An arginine stood out at the binding site of the target, a heme-binding protein from an unclassified Mycobacterium. Projecting from a helix, it met a loop of the starting design, an 88-residue minibinder, through both a salt bridge and hydrogen bonds to the loop's backbone.

Target sequence: MMAGAVVLGGGAAAAQPPAPPPPAPPNCSPADWAGVRAGVAAAVSAYLYTHPPVNDFFATLKGQSREEMRPQVQQYMDANPQVRSELEAIRKPATDFLDRCR

Starting binder sequence: QLFHFSPEEMAAYNEFDDWLADVLIERGVSIDDVTDKDIEELAEEFKEYYQKKFGSDKSLNYYKEIAKAVFFMHYVNYGPGVDIYKKR

Folding the sequences together gives this model.
């Protein structure tokens, strides 16, 4: 915040400058990031345990290259929009953290 | 599934995951552009980092398996087209 012109009676100073930007929000520490990632991983694990066809699908991908996996996952999620939606909701805390802190 | 990792392997997995996020963001590299060869090279880089930091004596293959697991679980946790490491 720039000088208050009132206190500087001798100056023809311009209006007070804008305040400096606020510090980064709290909850962006390494511990916070570790906690967010652990929560997402646990929620995905719980989801897969309660949705065996989804778990079985991901199991078929093990060992494949990334190029081979990508179209299969896209096709699966296109065919299973509820699964896509639920996994997106589970993942949101991680993407929100990165939007806020990185 | 990675649920059968020993506590030691899980610690290395978690450290790789943290390390990888910083590396990809700093280098401006999309996780979607990472090839299998790149994963092996990252495993070698991580091995040097991890051994220096923690004094581990594990083989390169140990770290390659850790790296493959981390990238696979990224697909499980986040899916394709979601790059949680992308710079803002």
């Amino acid at each position: 915040m720039m000088a208050g012109a009132v206190v500087l009676g001798g100056g023809a100073a311009a209006a007070q400058p804008p305040a400096p930007p606020p510090p980064a929000p709290p909850n962006c520490s390494p511990a916070d990031w570790a906690g967010v990632r652990a929560g997402v991983a646990a929620a995905v694990s719980a989801y897969l345990y309660t949705h065996p066809p989804v778990n079985d699908f991901f199991a078929t991908l093990k060992g494949q290259s990334r190029e081979e996996m990508r179209p299969q996952v896209q096709q699966y999620m296109d065919a299973n929009p509820q699964v896509r939606s639920e996994l997106e909701a589970i993942r949101k805390p991680a993407t929100d953290f990165l939007d806020r802190c990185r | 599934q990675l649920f059968h990792f020993s506590p030691e392997e899980m610690a290395a997995y978690n450290e790789f995951d943290d390390w990888l996020a910083d590396v990809l963001i700093e280098r401006g590299v999309s996780i979607d552009d990472v090839t299998d060869k790149d994963i092996e090279e990252l495993a070698e880089e991580f091995k040097e980092y991890y051994q220096k930091k923690f004094g581990s004596d594990k083989s390169l293959n140990y770290y390659k398996e850790i790296a493959k697991a981390v990238f696979f679980m990224h697909y499980v946790n986040y899916g394709p087209g979601v790059d949680i490491y992308k710079k803002r």

That arginine was the target's R66. Nearby, the binder's third helix lay against target F58, L61, K62, M69 and V73, while its tail reached T95, L98 and R102. Every structure here, and every verdict on binding, came from computation rather than measurement. Each mutant was built on, and compared with, the best design so far, called the incumbent.

## Mutant 1: positions 76 and 82

V to A at position 76 and V to L at position 82 greatly weakened predicted binding. In the binder's third helix, V76 had rested on target F58 and hydrogen-bonded through its backbone to R91; in the tail, V82 had lain against target T95. The mutant could not be placed reliably, so its contacts offered no explanation. Both edits were discarded.

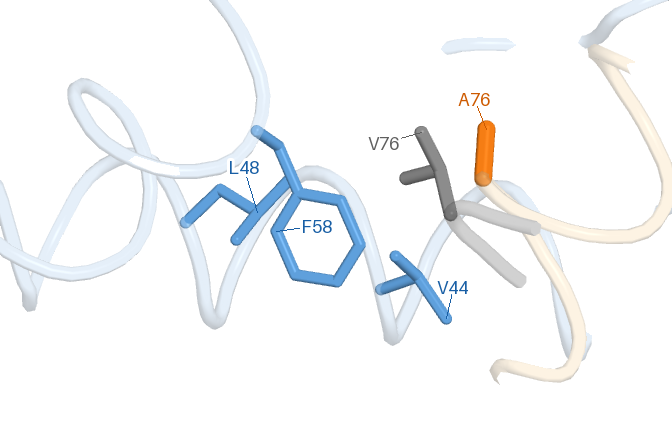
V to A at position 76 near target V44, L48 and F58, with the old side chain gray, the new one orange and target residues blue. Here and below, any dashes link polar atoms that lie close in one sampled model; the discussion ignores those that don't recur across predictions.

## Mutant 2: positions 31 and 75

After I to W at position 31 and Y to E at position 75, predicted binding improved. Loop residue 31 kept its backbone hydrogen bond to target R66. In the third helix, tyrosine had covered target M69 and V73; glutamate kept M69 and formed a salt bridge with R70. An acid plausibly suited this arginine-rich edge, although the edits were not separated here. The mutant became the incumbent.

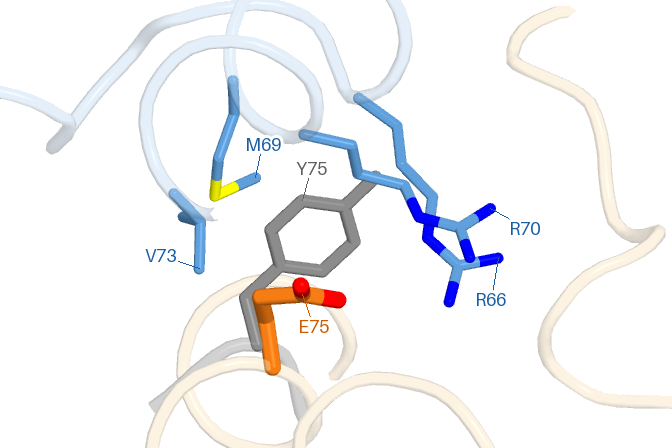
Y to E at position 75, with target R66, M69, R70 and V73.

## Mutant 3: positions 2 and 39

Modeled next were L to S at position 2 and I to E at position 39, which appeared to leave binding about the same. Leucine, near the binder's N-terminus, had only grazed target N55 and K62, so serine had little to lose. Isoleucine in the second helix had leaned on target R66, which glutamate merely brushed, forming no salt bridge. Neither edit was kept.

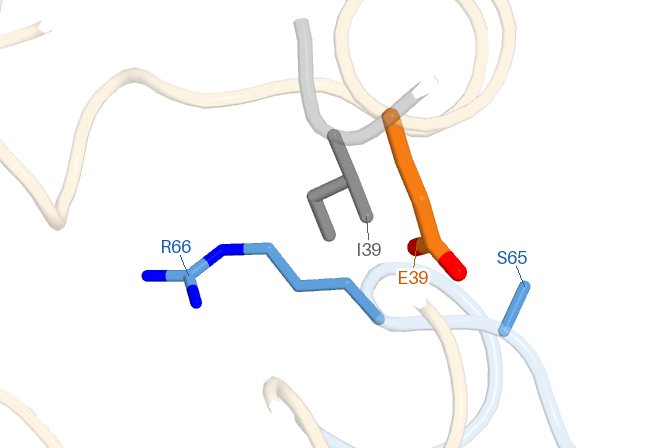
I to E at position 39, with target S65 and R66.

## Mutant 4: positions 36 and 72

When D to S at position 36 and F to D at position 72 were introduced, computed binding weakened. Serine in the second helix still hydrogen-bonded to target R66 and E67, and removed a negative charge beside E67. In the third helix, however, phenylalanine had covered target F58, L61, K62 and M69, whereas aspartate scarcely reached M69. Uncovering that largely hydrophobic patch seemed the likelier cost. The incumbent stood.

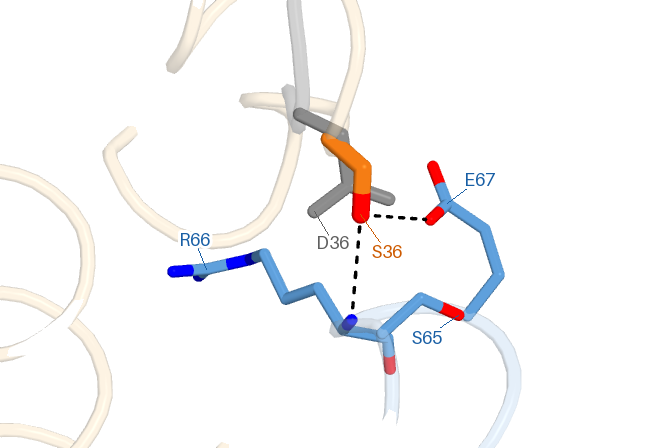
D to S at position 36, with target S65, R66 and E67.

## Mutant 5: positions 72 and 85

With F to R at position 72 and Y to E at position 85, the binder's predicted hold loosened. Arginine's long chain still lay along target L61, K62 and M69 but missed F58, suggesting that length could not replace an aromatic ring. The tail edit gave up only a faint touch on target R102, and binder V34 lost its backbone bond to target R66. The edits were dropped.

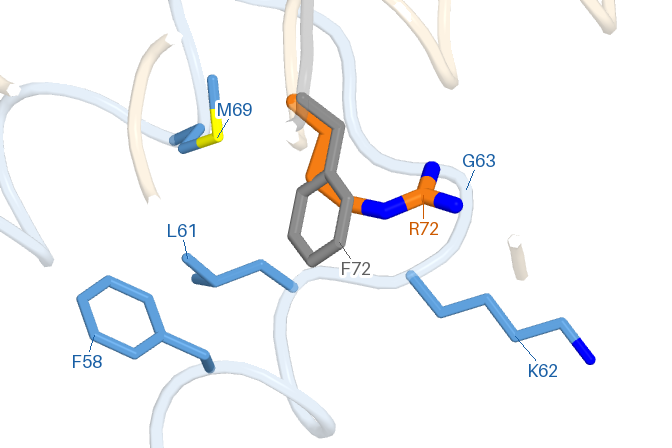
F to R at position 72, with target F58, L61, K62, G63 and M69.

## Mutant 6: positions 2 and 10

L to F at position 2 with M to E at position 10 was a predicted winner. Where leucine had hardly met the target, phenylalanine settled against L48, F58 and A59, and its backbone hydrogen-bonded to K62. Position 10, in the first helix, made no lasting contact before or after, so the newly buried ring was the probable source of the gain. This mutant became the incumbent.

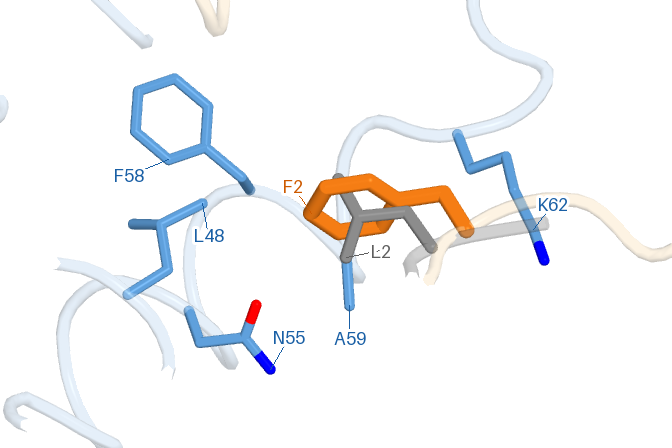
L to F at position 2, with target L48, N55, F58, A59 and K62.

## Mutant 7: positions 2 and 36

F to I at position 2 and D to L at position 36 weakened modeled binding. Isoleucine touched target F58 and K62 but no longer reached L48 or A59. Leucine, whose side chain cannot hydrogen-bond, lost aspartate's whole network with target S65, R66 and E67. Either loss could have been responsible, and neither edit was retained.

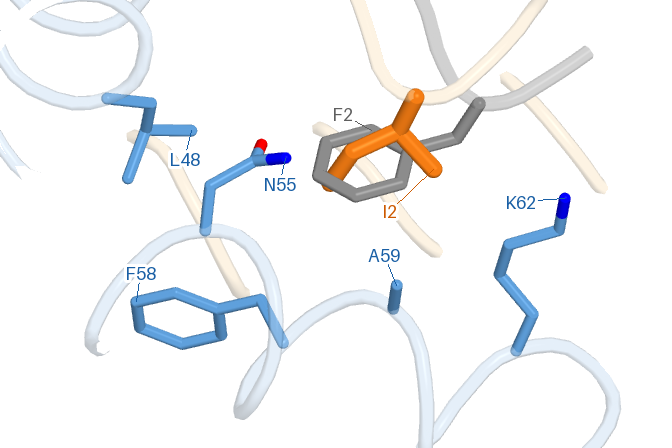
F to I at position 2, with target L48, N55, F58, A59 and K62.

## Mutant 8: positions 11 and 31

After A to I at position 11 and W to I at position 31, predicted binding was essentially unchanged. Position 11, in the first helix, stayed clear of the target. Isoleucine lost tryptophan's packing on target R66 but preserved the backbone hydrogen bond. The large ring thus looked dispensable, which pointed to glutamate 75 as the useful edit in mutant 2. The incumbent remained.

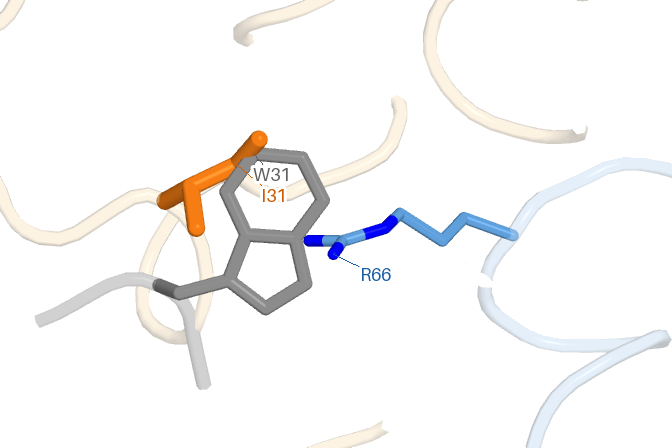
W to I at position 31, with target R66.

## Mutant 9: positions 25 and 79

This model carried I to D at position 25 and G to Y at position 79, and binding appeared impaired. Isoleucine in the first helix had barely reached target R102, and aspartate made no steady contact. Tyrosine, replacing a loop glycine, added packing on target R70, V73 and Q74 and hydrogen bonds to Q74 and R91. Meanwhile binder D36 lost bonds to target S65 and E67, so the new contacts may have come at the expense of the fit elsewhere. Both edits were set aside.

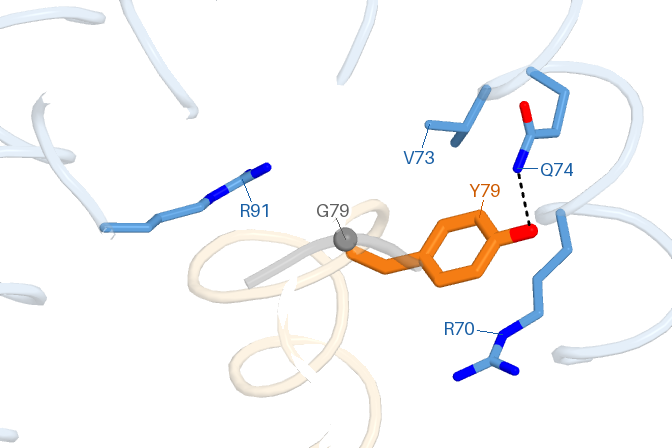
G to Y at position 79, with target R70, V73, Q74 and R91.

## Mutant 10: positions 75 and 84

Once E to W at position 75 and I to F at position 84 were introduced, predicted binding fell. Tryptophan spread over target R66, M69, R70 and V73 but gave up glutamate's salt bridges to the arginines. In the tail, phenylalanine kept target L98 and lost W33. Charge pairing seemed worth more than bulk at position 75, though the tail edit may have shared the blame. The incumbent was kept.

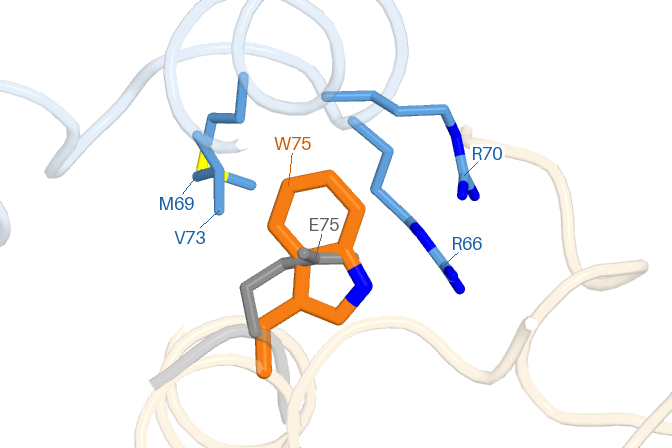
E to W at position 75, with target R66, M69, R70 and V73.

## Mutant 11: positions 31, 32 and 48

With W to I at position 31, D to E at position 32 and E to D at position 48, the binder's computed hold tightened. Residue 31 kept its backbone bond to target R66, and glutamate 32, like aspartate before it, held target R70 by a salt bridge and a backbone bond. Position 48, in the second helix, made no steady contact. Binder D36 gained a backbone bond to target E67 but lost some packing, so the contacts did not clearly explain the gain. All three edits passed into the new incumbent.

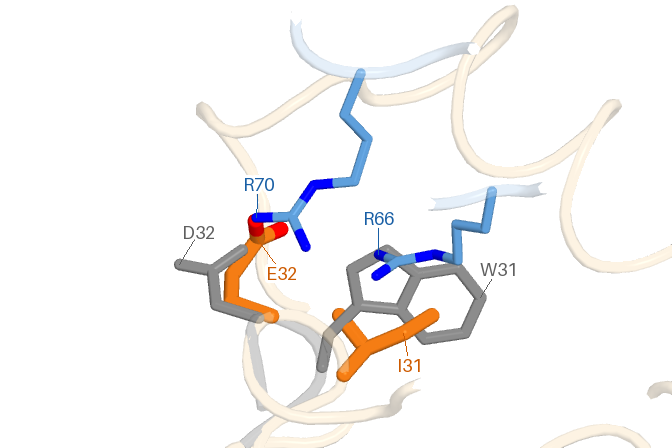
D to E at position 32 and W to I at position 31, with target R66 and R70.

## Mutant 12: positions 12 and 32

A to T at position 12 with E to D at position 32 was a predicted loser. Position 12, in the first helix, lay away from the target, and the shorter acid still paired with target R70. Binder D36, however, lost its hydrogen bond to target S65 and its backbone bond to E67, hinting at a small shift nearby. The edits were not kept.

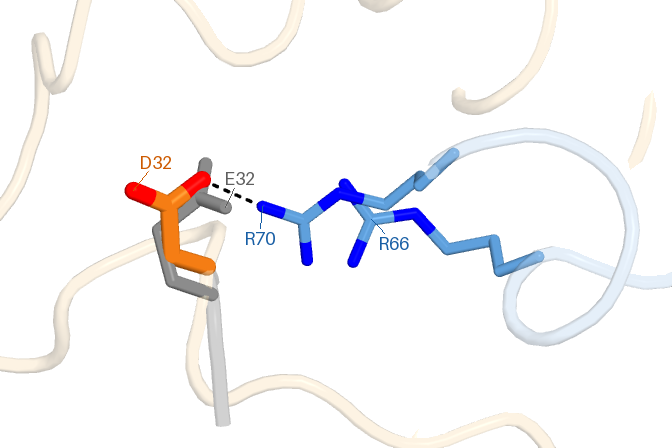
E to D at position 32, with target R66 and R70.

## Mutant 13: positions 2, 17 and 79

F to V at position 2, D to N at position 17 and G to S at position 79 sharply weakened predicted binding. Valine held only target K62, abandoning L48, N55, F58 and A59, and neighboring binder Q1 lost target S45, Y49 and N55. Asparagine in the first helix gave up a marginal contact with target R37, while serine gained a backbone bond to R91. Release of the N-terminus seemed the main cost. The incumbent stood.

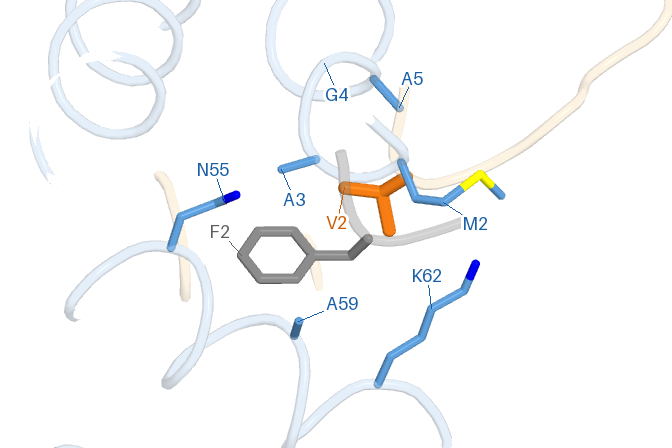
F to V at position 2, with target M2, A3, G4, A5, N55, A59 and K62.

## Mutant 14: positions 29 and 32

After V to I at position 29 and E to D at position 32, modeled binding was reduced. Loop position 29 had no steady contact in either form, and aspartate preserved the bonds to target R70. Binder D36 again lost its backbone bond to target E67, a thin explanation for the decline. Both edits were discarded.

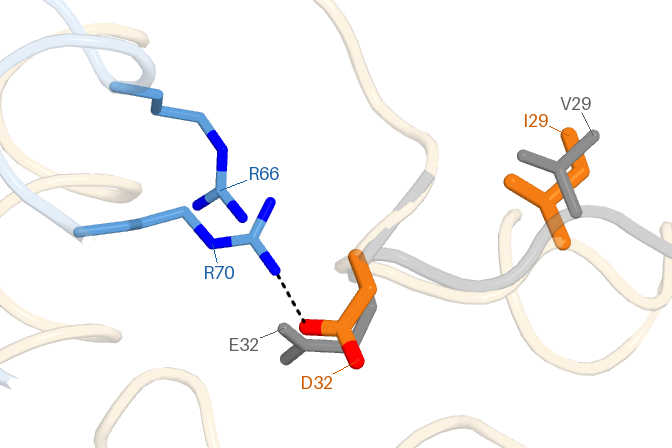
E to D at position 32 and V to I at position 29, with target R66 and R70.

## Mutant 15: positions 32 and 61

Modeled here were E to D at position 32 and N to D at position 61, which appeared to leave binding unaffected. Aspartate 32 again paired with target R70, and position 61, in the third helix, remained out of contact. This time binder D36 kept its hydrogen bonds and added packing on target S65 and R66. Any advantage of glutamate at position 32 therefore seemed to depend on the accompanying edits. The incumbent was unchanged.

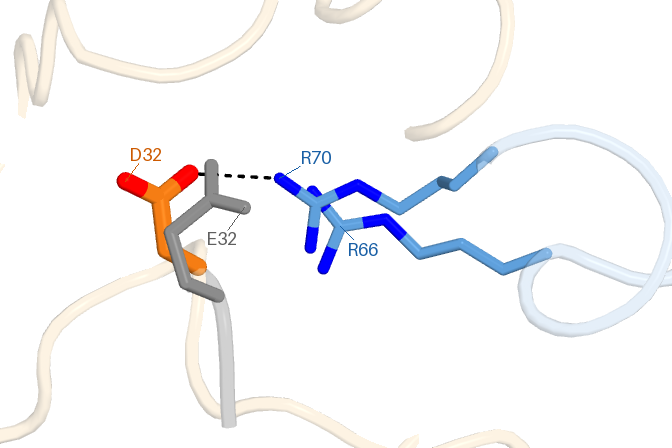
E to D at position 32, with target R66 and R70.

## Mutant 16: positions 1 and 78

When Q to Y at position 1 and Y to Q at position 78 were introduced, predicted binding dropped steeply. The terminal glutamine had hydrogen-bonded to target S45 and N55 and rested on Y49; tyrosine only skimmed K62. In the third helix, glutamine lost the ring's packing on target V40 and hardly reached R91. A polar anchor and a hydrophobic contact vanished together, so their costs could not be separated. Neither edit survived.

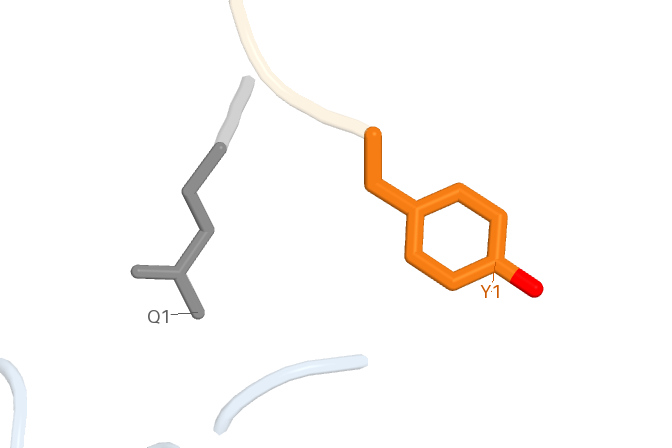
Q to Y at position 1, with the old binder laid onto the new pose and no target residue close enough to draw.

## Mutant 17: positions 75, 78 and 84

With E to M at position 75, Y to F at position 78 and I to F at position 84, the binder's predicted grip loosened. Each new side chain touched more of the target: methionine added R70 and V73, phenylalanine 78 added R37 and A94, and phenylalanine 84 added L98. Yet the acid near the target's arginines was gone, and binder Q1 lost target S45, Y49 and N55. Extra hydrophobic packing apparently could not compensate, and the incumbent stayed.

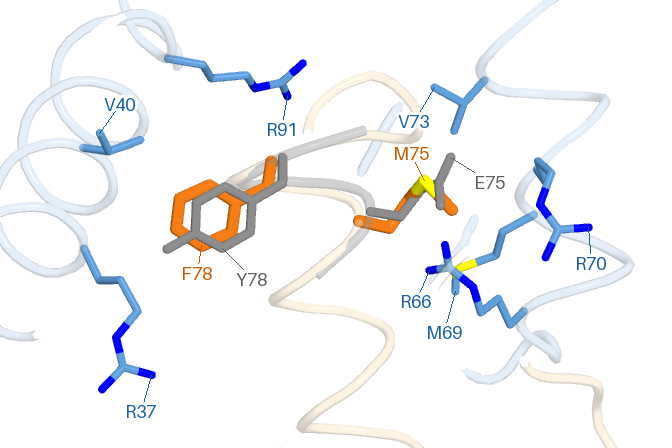
E to M at position 75 and Y to F at position 78, with target R37, V40, R66, M69, R70, V73 and R91.

## Mutant 18: positions 36, 72 and 82

D to K at position 36, F to V at position 72 and V to Y at position 82 made a heavy loser in the predictions. Lysine traded aspartate's hydrogen bonds with target S65, R66 and E67 for a salt bridge to E68. Valine kept target L61 and K62 but fell short of F58 and M69, and tyrosine in the tail made only glancing contacts. Binder Q1, F2 and I31 also lost hydrogen bonds, suggesting widespread disruption. The edits were rejected.

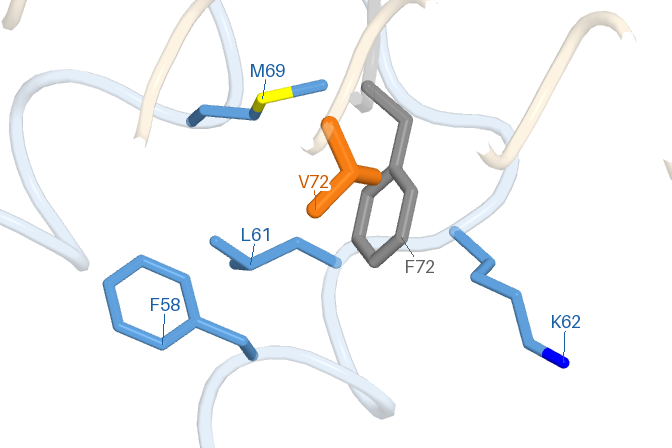
F to V at position 72, with target F58, L61, K62 and M69.

## Mutant 19: positions 37 and 78

K to E at position 37 and Y to F at position 78 left predicted binding much as it was. Position 37, in the binder's second helix, had no steady contact with either charge. Phenylalanine kept the packing on target V40 and added R37, so the tyrosine hydroxyl seemed unnecessary, and this edit was an unlikely culprit in mutant 17. Neither edit was carried forward.

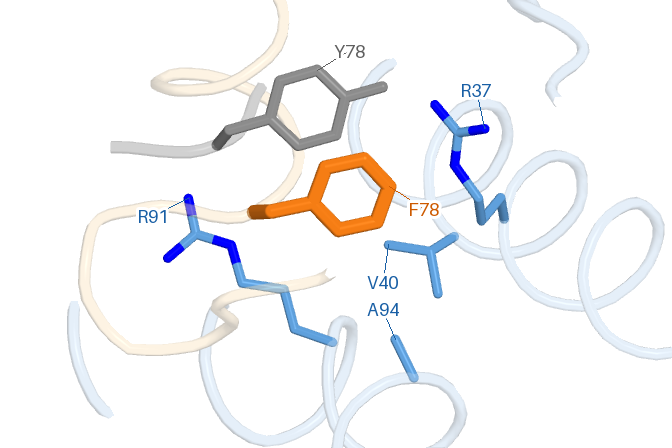
Y to F at position 78, with target R37, V40, R91 and A94.

## What the target favored

The best design overall was mutant 11, which had a confidently modeled interface and was predicted to bind far better than the start. It carried F2, E10, E32, D48 and E75, with position 31 back to isoleucine.

Final binder sequence: QFFHFSPEEEAAYNEFDDWLADVLIERGVSIEDVTDKDIEELAEEFKDYYQKKFGSDKSLNYYKEIAKAVFFMHEVNYGPGVDIYKKR

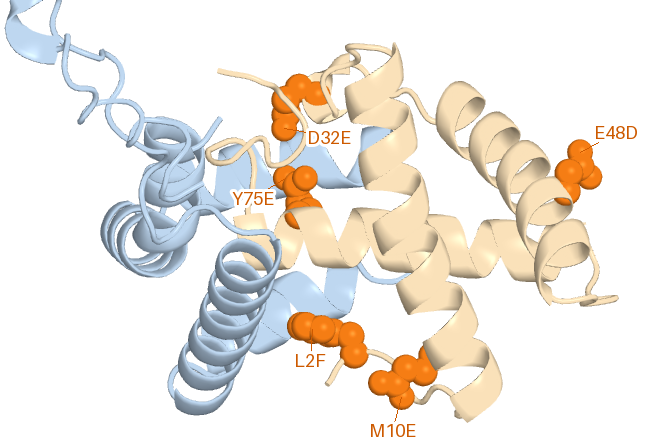
The final complex, with the target pale blue, the binder pale orange and side chains that differ from the start as orange spheres.

The predictions favored phenylalanine at binder positions 2 and 72, both touching the hydrophobic surface around target F58, with V76 alongside. They also favored glutamine at position 1, hydrogen-bonded to target S45 and N55, and an aromatic ring, tyrosine or phenylalanine, at position 78 against target V40.

Along target S65 to R70, the preference was for polar partners: an acid at binder position 32 paired with R70, aspartate at 36 bonded to S65 and the neighboring backbone, and glutamate at 75, although its salt bridges came and went between models. Binder position 31 appeared to work through its backbone and accepted isoleucine or tryptophan.

Since the edits always came in groups, each preference was an inference. With that caution, the predictions argued against shrinking the ring at position 2, putting small or charged residues at 72, replacing the acids at 36 and 75, and adding bulk merely to touch more of the target.